Nanobody mutations against a Clostridiaceae DUF2004 domain

An aspartate on one of the target's helices was the most distinctive residue of this site, gathering hydrogen bonds from the starting nanobody's CDR2 loop. The target was a DUF2004 domain-containing protein from a Clostridiaceae bacterium. All structures and outcomes described here were computed, and none was measured.

Target sequence: MDTSGIFGFLKNEGFADVSKMDYDEDIVVFKFLYEFNKPELDAAKEYADENYDEDNGEDEWYEEYYMPYLTDTAADNIRNVFDDIREEFEVEGDFIIYEMERENTDGCEVVMAFANMEIEINLDDIIEDLNL

Starting nanobody: QVQLQESGGGLVQAGGSLRLSCAASGTTRVIIIMGWYRQAPGKQREWVAGISLTGIAEYADFVKGRFTISRDNAKNTVFLQMNSLKPEDTAVYYCNRGRELGGGGSEPWGKGTQVTVSS

The predicted pose of the binder on its target:
């Protein structure tokens, strides 16, 4: 498995704070930040403005519309990169995105793991073992 | 660790309806795609429906038009409205995350909720 190649691929995608962790002989783990650009933030705001019921207050605006939209946006882009890596490096993997806080919606923390095709990945166990 | 709990199953006559629920707890991770899966005795578990955080949904062909998936992000809960039920829908139903709208559920699986459709 070309772990240095995967690391370079992730850095070239423009994710912030990309770090590599060797979990064991078979599994590599990456942690990084997906940062939203202005068009993405503006689109999420427009979506939230169009859908929330003003009578229900700003909690609904954030929790039901704004933050879910941003997270879906990040997830779609991250999934595309994840799929590209799986194809180019002939690996399997999994990823998760951490919940944003309402006070900090500038980006999403991501954990992504890879291994060769025969290796089973349990990302819940990896996250626990690495205290992530 | 994510904890998923399925409920709402039961015995229903053909043509009837049931609404399944899946409550998620115990995690700071976002469950971006949530899915429903089912397993009949002696068969492999199969994907039924999936939904994104903003409500974009996909359905397996064998349930399209009869089942509706929805979610309540505030309650961290996902639902499966099952209408026009057939005996062939008899199975244990599970919720799990998906790696894509069309499936990709993984260990661990919950206990599930039994749906039994009598003719």
């Amino acid at each position: 498995m070309d772990t240095s190649g995967i690391f370079g691929f992730l850095k070239n995608e423009g994710f912030a704070d990309v770090s590599k962790m060797d979990y064991d002989e078979d599994i590599v783990v990456f942690k990084f930040l997906y940062e939203f650009n202005k068009p993405e933030l503006d689109a999420a705001k427009e979506y939230a403005d169009e859908n929330y019921d003003e009578d229900n207050g700003e909690d609904e605006w954030y929790e039901e519309y704004y933050m879910p939209y941003l997270t879906d946006t990040a997830a779609d882009n991250i999934r595309n990169v994840f799929d590209d890596i799986r194809e180019e490096f002939e690996v399997e993997g999994d990823f998760i995105i951490y919940e944003m806080e309402r006070e900090n919606t500038d980006g999403c923390e991501v954990v992504m793991a890879f291994a060769n095709m025969e290796i089973e990945i349990n990302l819940d166990d990896i996250i626990e073992d690495l205290n992530l | 660790q994510v904890q998923l709990q399925e409920s709402g199953g039961g015995l229903v006559q053909a043509g009837g309806s049931l609404r399944l629920s899946c409550a998620a707890s115990g995690t700071t991770r976002v469950i971006i795609i949530m899915g429903w899966y089912r397993q009949a005795p002696g068969k492999q578990r199969e994907w039924v429906a999936g939904i994104s955080l903003t409500g974009i949904a996909e359905y397996a062909d064998f349930v399209k038009g009869r089942f509706t998936i929805s979610r309540d992000n505030a309650k961290n809960t996902v639902f499966l409205q099952m209408n026009s039920l057939k005996p062939e829908d008899t199975a244990v139903y599970y919720c799990n995350r998906g790696r894509e709208l069309g499936g990709g559920g993984s260990e661990p699986w919950g206990k599930g909720t039994q749906v039994t459709v009598s003719s």

Residues are numbered sequentially along each chain, without an antibody numbering scheme. The aspartate was target Asp72. Nearby, CDR1 ran along a target strand and the loop after it, from Ile96 to Glu99, while CDR3 reached target Arg79 and Asp94. Every mutation was in the nanobody, and each mutant was made from and compared with the best design so far.

Thr28Asn, in CDR1, was predicted to stabilize the complex and was carried forward. Both residues hydrogen-bonded backbone to backbone with target Glu99, but asparagine also rested against target Tyr98. That added contact may have outweighed the loss of a hydrogen bond from nanobody Arg99 to the backbone of target Gly93.

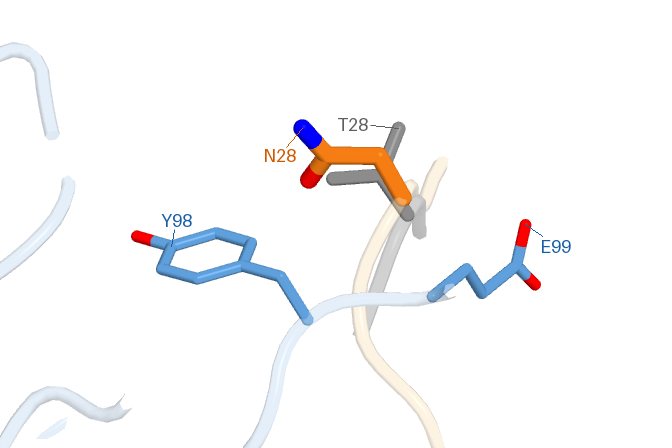
Thr28Asn beside target Tyr98 and Glu99, with the old side chain in gray, the new one in orange and target residues in blue. Here and below, any dashes link polar atoms that lie close in one sampled model; some don't hold up in repeat predictions, and the text doesn't count them.

Ser106Arg, in CDR3, left predicted binding essentially unchanged and was not kept. Serine had no consistent partner, whereas arginine formed a salt bridge with target Asp94. Nanobody Arg99 also paired with Asp94, while nanobody Arg97 left it for target Asp124. The extra charge seemed mainly to reshuffle the pairings.

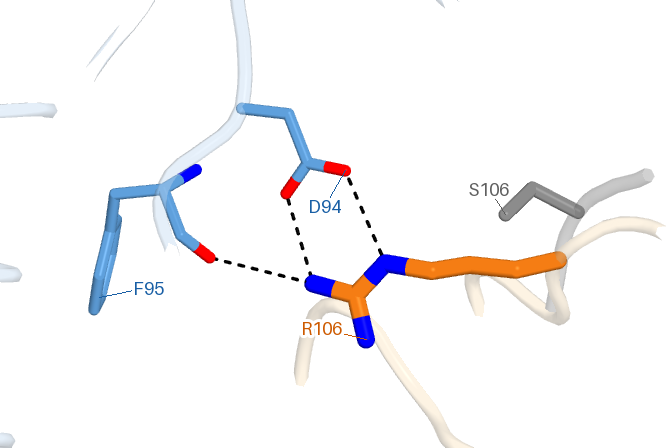
Ser106Arg with target Asp94 and Phe95.

Thr54Gly, in CDR2, came out behind in the prediction. Threonine had touched target Tyr47, Tyr69 and Asp72, hydrogen-bonding to the aspartate through both backbone and side chain. The mutant could not be placed reliably on the target. Glycine lacks a hydroxyl and makes a loop more flexible, and either could have contributed.

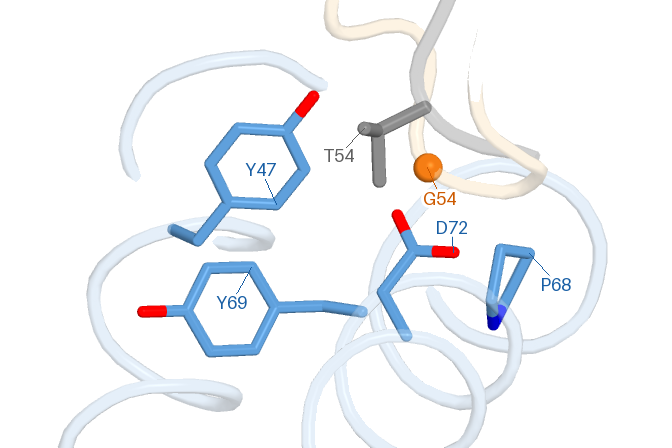
Thr54Gly with target Tyr47, Pro68, Tyr69 and Asp72.

Asn28Val was expected to hurt. Asparagine's contacts with target Tyr98 and Glu99 gave way to an uncertain binding arrangement. Since the similarly shaped threonine had been tolerated, this CDR1 position may prefer a polar side chain.

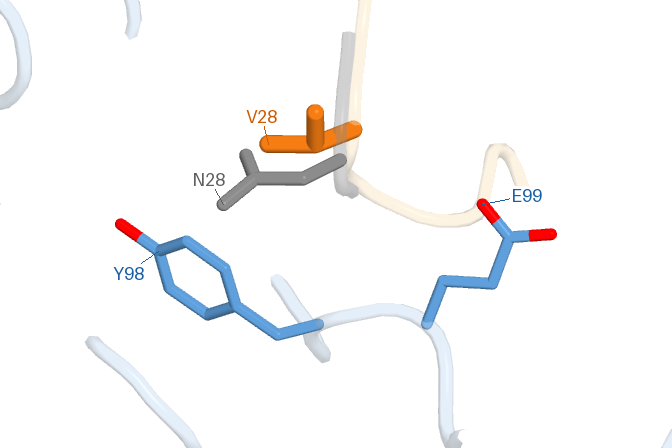
Asn28Val with target Tyr98 and Glu99.

With Glu107Met, in CDR3, the modelled interaction got much weaker. The glutamate had no regular contact with the target and the mutant had no dependable pose, so the contacts did not explain the loss.

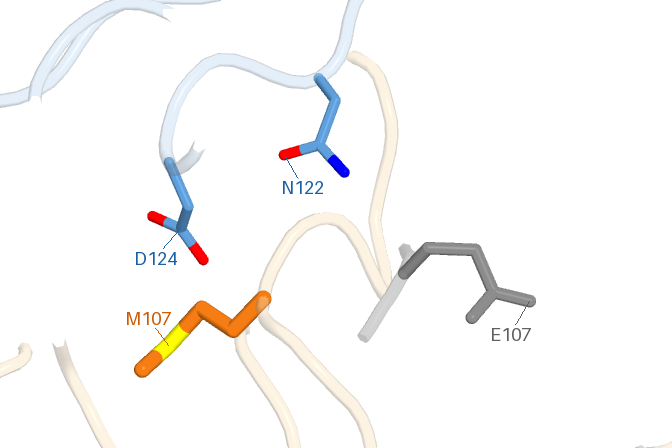
Glu107Met, laid onto the earlier design's pose, with target Asn122 and Asp124.

Arg29Tyr, in CDR1, improved predicted binding and became the best design so far. Arginine had lain across target Ile96, Tyr98 and Ile127 and formed a salt bridge with Asp124. Tyrosine kept that packing and both touched and hydrogen-bonded to Asp124, while nanobody Gln1 gained a hydrogen bond to target Asp125. A ring with a polar tip plausibly suited this hydrophobic patch with its acidic rim.

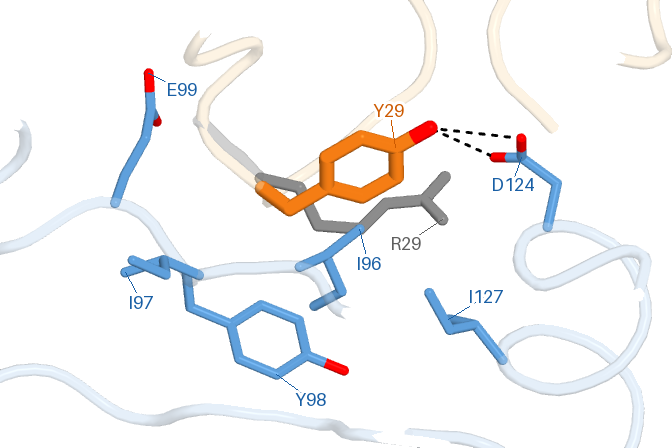
Arg29Tyr among target Ile96, Ile97, Tyr98, Glu99, Asp124 and Ile127.

Tyr29Leu was predicted to destabilize the complex severely. Where tyrosine had spanned the patch from target Ile96 to Asp124, the mutant gave no trustworthy pose. Leucine is shorter than tyrosine or arginine and has no polar end, which suggested that hydrophobicity alone was insufficient.

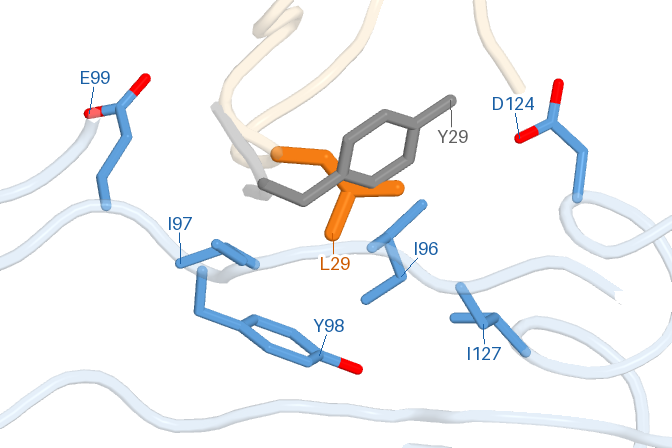
Tyr29Leu among target Ile96, Ile97, Tyr98, Glu99, Asp124 and Ile127.

Thr27Ser, in CDR1, came out about level in the prediction and was set aside. Threonine had only grazed target Asp124, and serine just brushed target Glu99, so the methyl group probably contributed little.

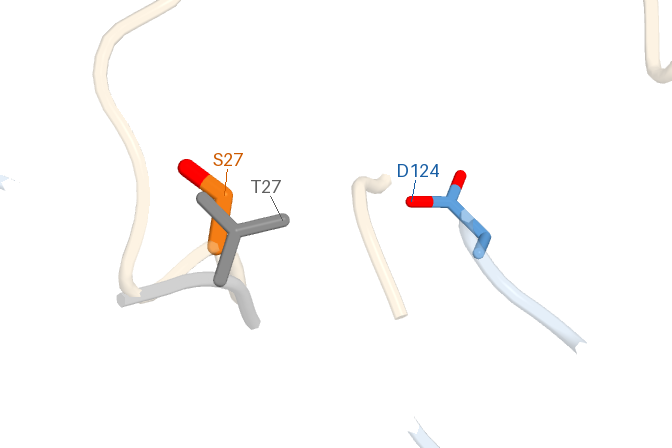
Thr27Ser near target Asp124.

With Arg99Leu, in CDR3, the modelled interaction got stronger, and the mutation was retained. The backbone hydrogen bond to target Arg79 survived, while the side chain traded contact with target Asp94 for packing against Phe82. Nanobody Leu53 also picked up a backbone hydrogen bond to target Asp72. Leucine likely matched the aromatic surface better, and it removed a positive charge close to Arg79.

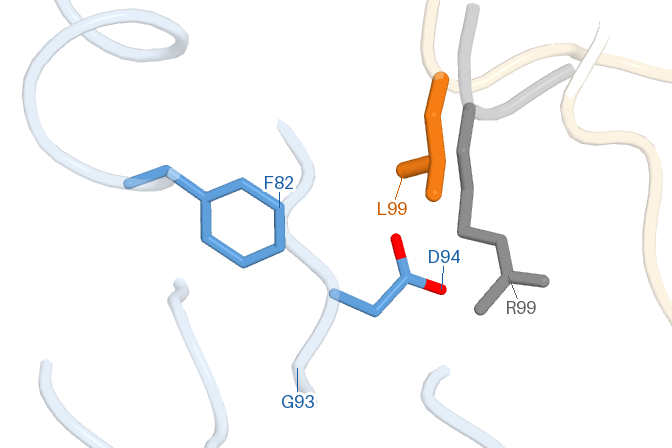
Arg99Leu with target Phe82, Gly93 and Asp94.

Ile33Tyr + Pro108Ile, in CDR1 and CDR3 respectively, reduced predicted binding. Ile33 had scarcely reached target Arg79, whereas tyrosine hydrogen-bonded to target Asp76. Position 108 stayed in glancing contact with target Asp124. Elsewhere, nanobody Val2, Thr54 and Leu99 gained contacts, but Leu99 lost its backbone bond to Arg79. That loss may have mattered, although neither mutation could be blamed individually.

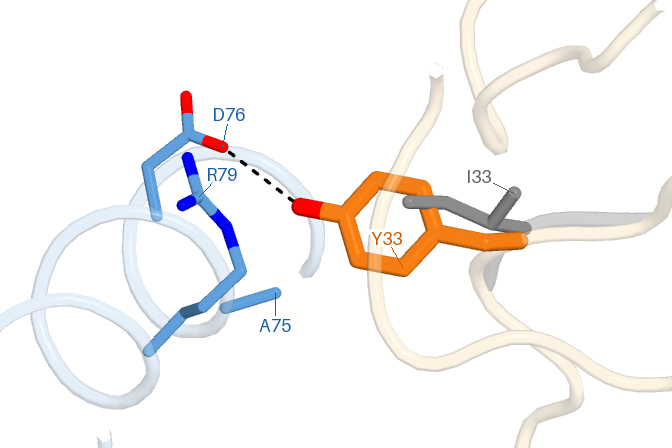
Ile33Tyr with target Ala75, Asp76 and Arg79.

Leu99Phe fell behind in the prediction. Like leucine, phenylalanine sat against target Phe82 and kept the backbone bond to Arg79. The contacts offered no explanation, though the larger, stiffer ring may have fitted less well.

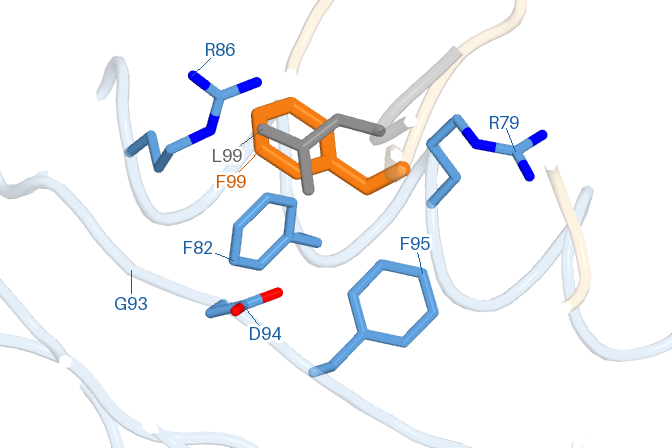
Leu99Phe with target Arg79, Phe82, Arg86, Gly93, Asp94 and Phe95.

Ile31Leu + Ile32Val, both in CDR1, was expected to help, and the pair was carried forward. Neither residue at position 31 held a lasting target contact. Ile32 had touched target Thr71, Ala75 and Ile97, and the smaller valine kept only Ala75. Meanwhile, nanobody Val2 gained a backbone hydrogen bond to target Asp124, and Thr54 settled against target Pro68. The nanobody may have seated itself better, but those same gains had appeared in the previous double mutant, and neither mutation was tested alone.

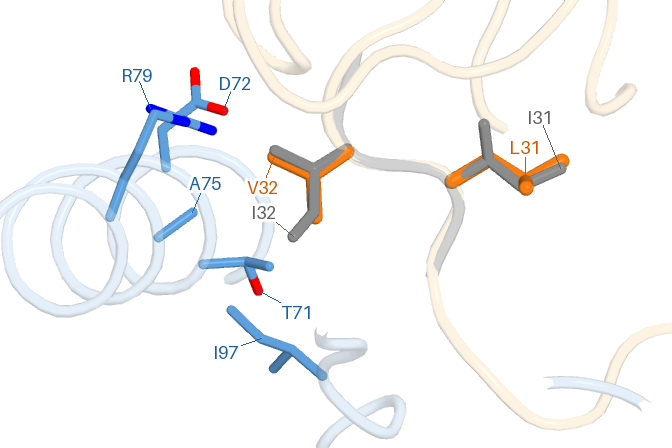
Ile31Leu + Ile32Val with target Thr71, Asp72, Ala75, Arg79 and Ile97.

Predicted binding dropped sharply with Arg97Phe, in CDR3. Arginine had formed a salt bridge with target Asp94, while phenylalanine found no stable partner. New packing of nanobody Leu99 against target Phe95 did not compensate, which pointed to the charge pair as an important anchor.

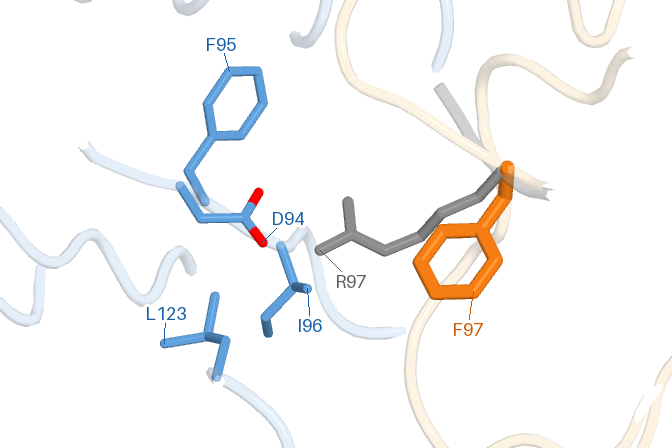
Arg97Phe with target Asp94, Phe95, Ile96 and Leu123.

Thr54Ser made no real difference to predicted binding, so threonine stayed. Serine preserved the hydrogen bonds to target Asp72 and the contact with Pro68. It gave up packing against target Tyr47, Tyr69 and Asp72 but added a backbone bond to Tyr47, and nanobody Val30 lost touch with target Thr71. Alongside the glycine result, this suggested that the hydroxyl mattered more than the methyl.

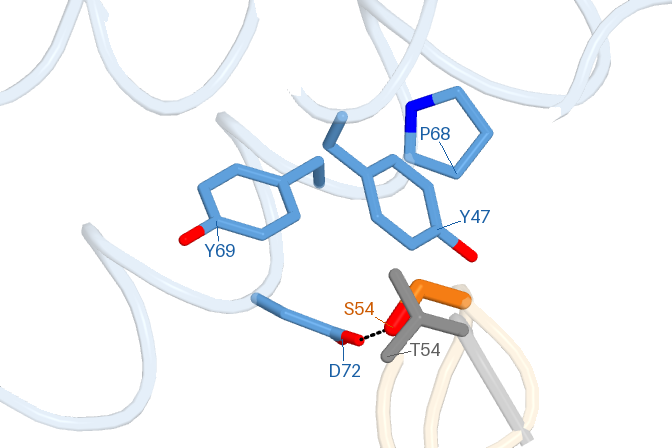
Thr54Ser with target Tyr47, Pro68, Tyr69 and Asp72.

Tyr29Leu, now made in the updated design, again came out far behind in the prediction. This time the pose could be read: leucine still covered target Ile96, Tyr98 and Ile127 but lost both the packing and the hydrogen bond with Asp124. Nanobody Asn28 also came away from Tyr98. This supported the idea that position 29 needed to reach the acidic rim.

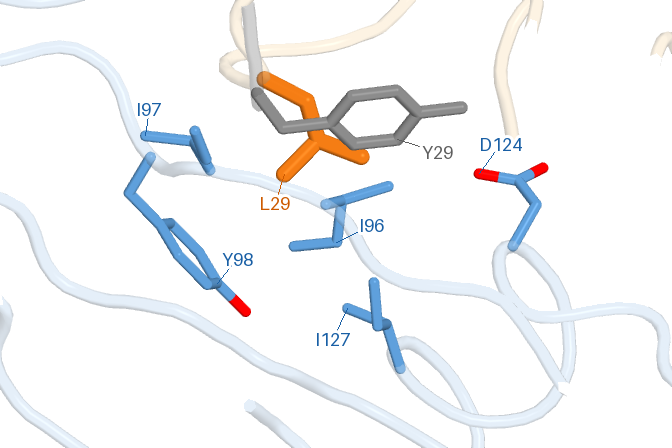
Tyr29Leu with target Ile96, Ile97, Tyr98, Asp124 and Ile127.

Leu53His, in CDR2, was predicted to destabilize the complex. Histidine kept the contact with target Pro68 and the backbone bond to Asp72, but replaced leucine's packing against Thr71 with a hydrogen bond. Nanobody Leu99 gained contact with target Phe95, while Val2 lost its backbone bond to target Asp124. Burying a polar ring costs interactions with water, which the new bond may not have repaid.

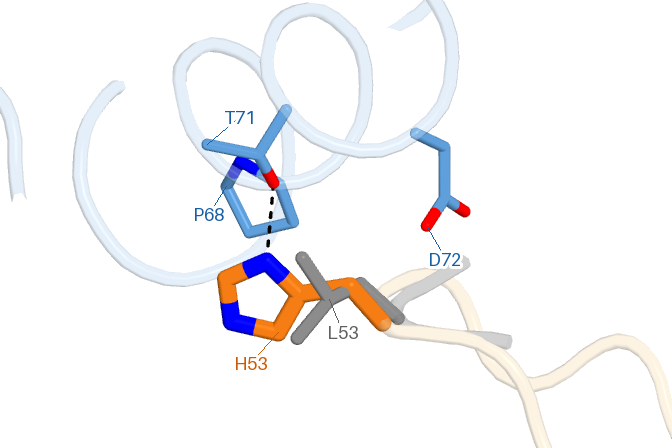
Leu53His with target Pro68, Thr71 and Asp72.

The best design overall carried Thr28Asn + Arg29Tyr + Ile31Leu + Ile32Val + Arg99Leu. Its predicted binding was greatly improved over the start, and its interface was modelled with confidence.

Final nanobody: QVQLQESGGGLVQAGGSLRLSCAASGTNYVLVIMGWYRQAPGKQREWVAGISLTGIAEYADFVKGRFTISRDNAKNTVFLQMNSLKPEDTAVYYCNRGLELGGGGSEPWGKGTQVTVSS

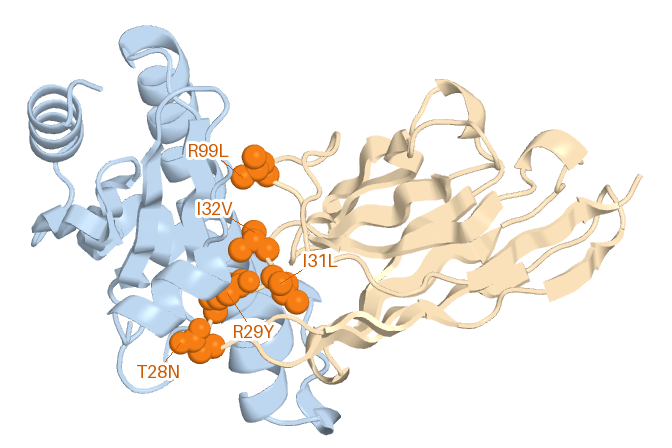
The final complex, with the target in pale blue, the nanobody in pale orange and side chains that differ from the start as orange spheres.

For this target, the predictions favored a binder that covered the hydrophobic patches while satisfying the acidic residues beside them. In CDR1, that meant a tyrosine at position 29 spanning target Ile96, Tyr98 and Ile127 and bonding to Asp124, next to a polar asparagine at 28. Val30 held target Ile97 backbone to backbone, and Val32, favored together with Leu31, rested on target Ala75. In CDR2, the preferred arrangement was a nonpolar leucine at 53 against target Pro68 and Thr71, with a small hydroxyl residue at 54 joining Ser52 around target Asp72. In CDR3, it was an arginine at 97 for target Asp94 and a medium-sized aliphatic residue at 99 against target Phe82.

The predictions disfavored leucine at nanobody position 29, phenylalanine at 97 and methionine at 107 most strongly. They also argued against valine at 28, histidine at 53, glycine at 54, phenylalanine at 99 and the Ile33Tyr + Pro108Ile pair. A further arginine aimed at target Asp94 brought no predicted benefit.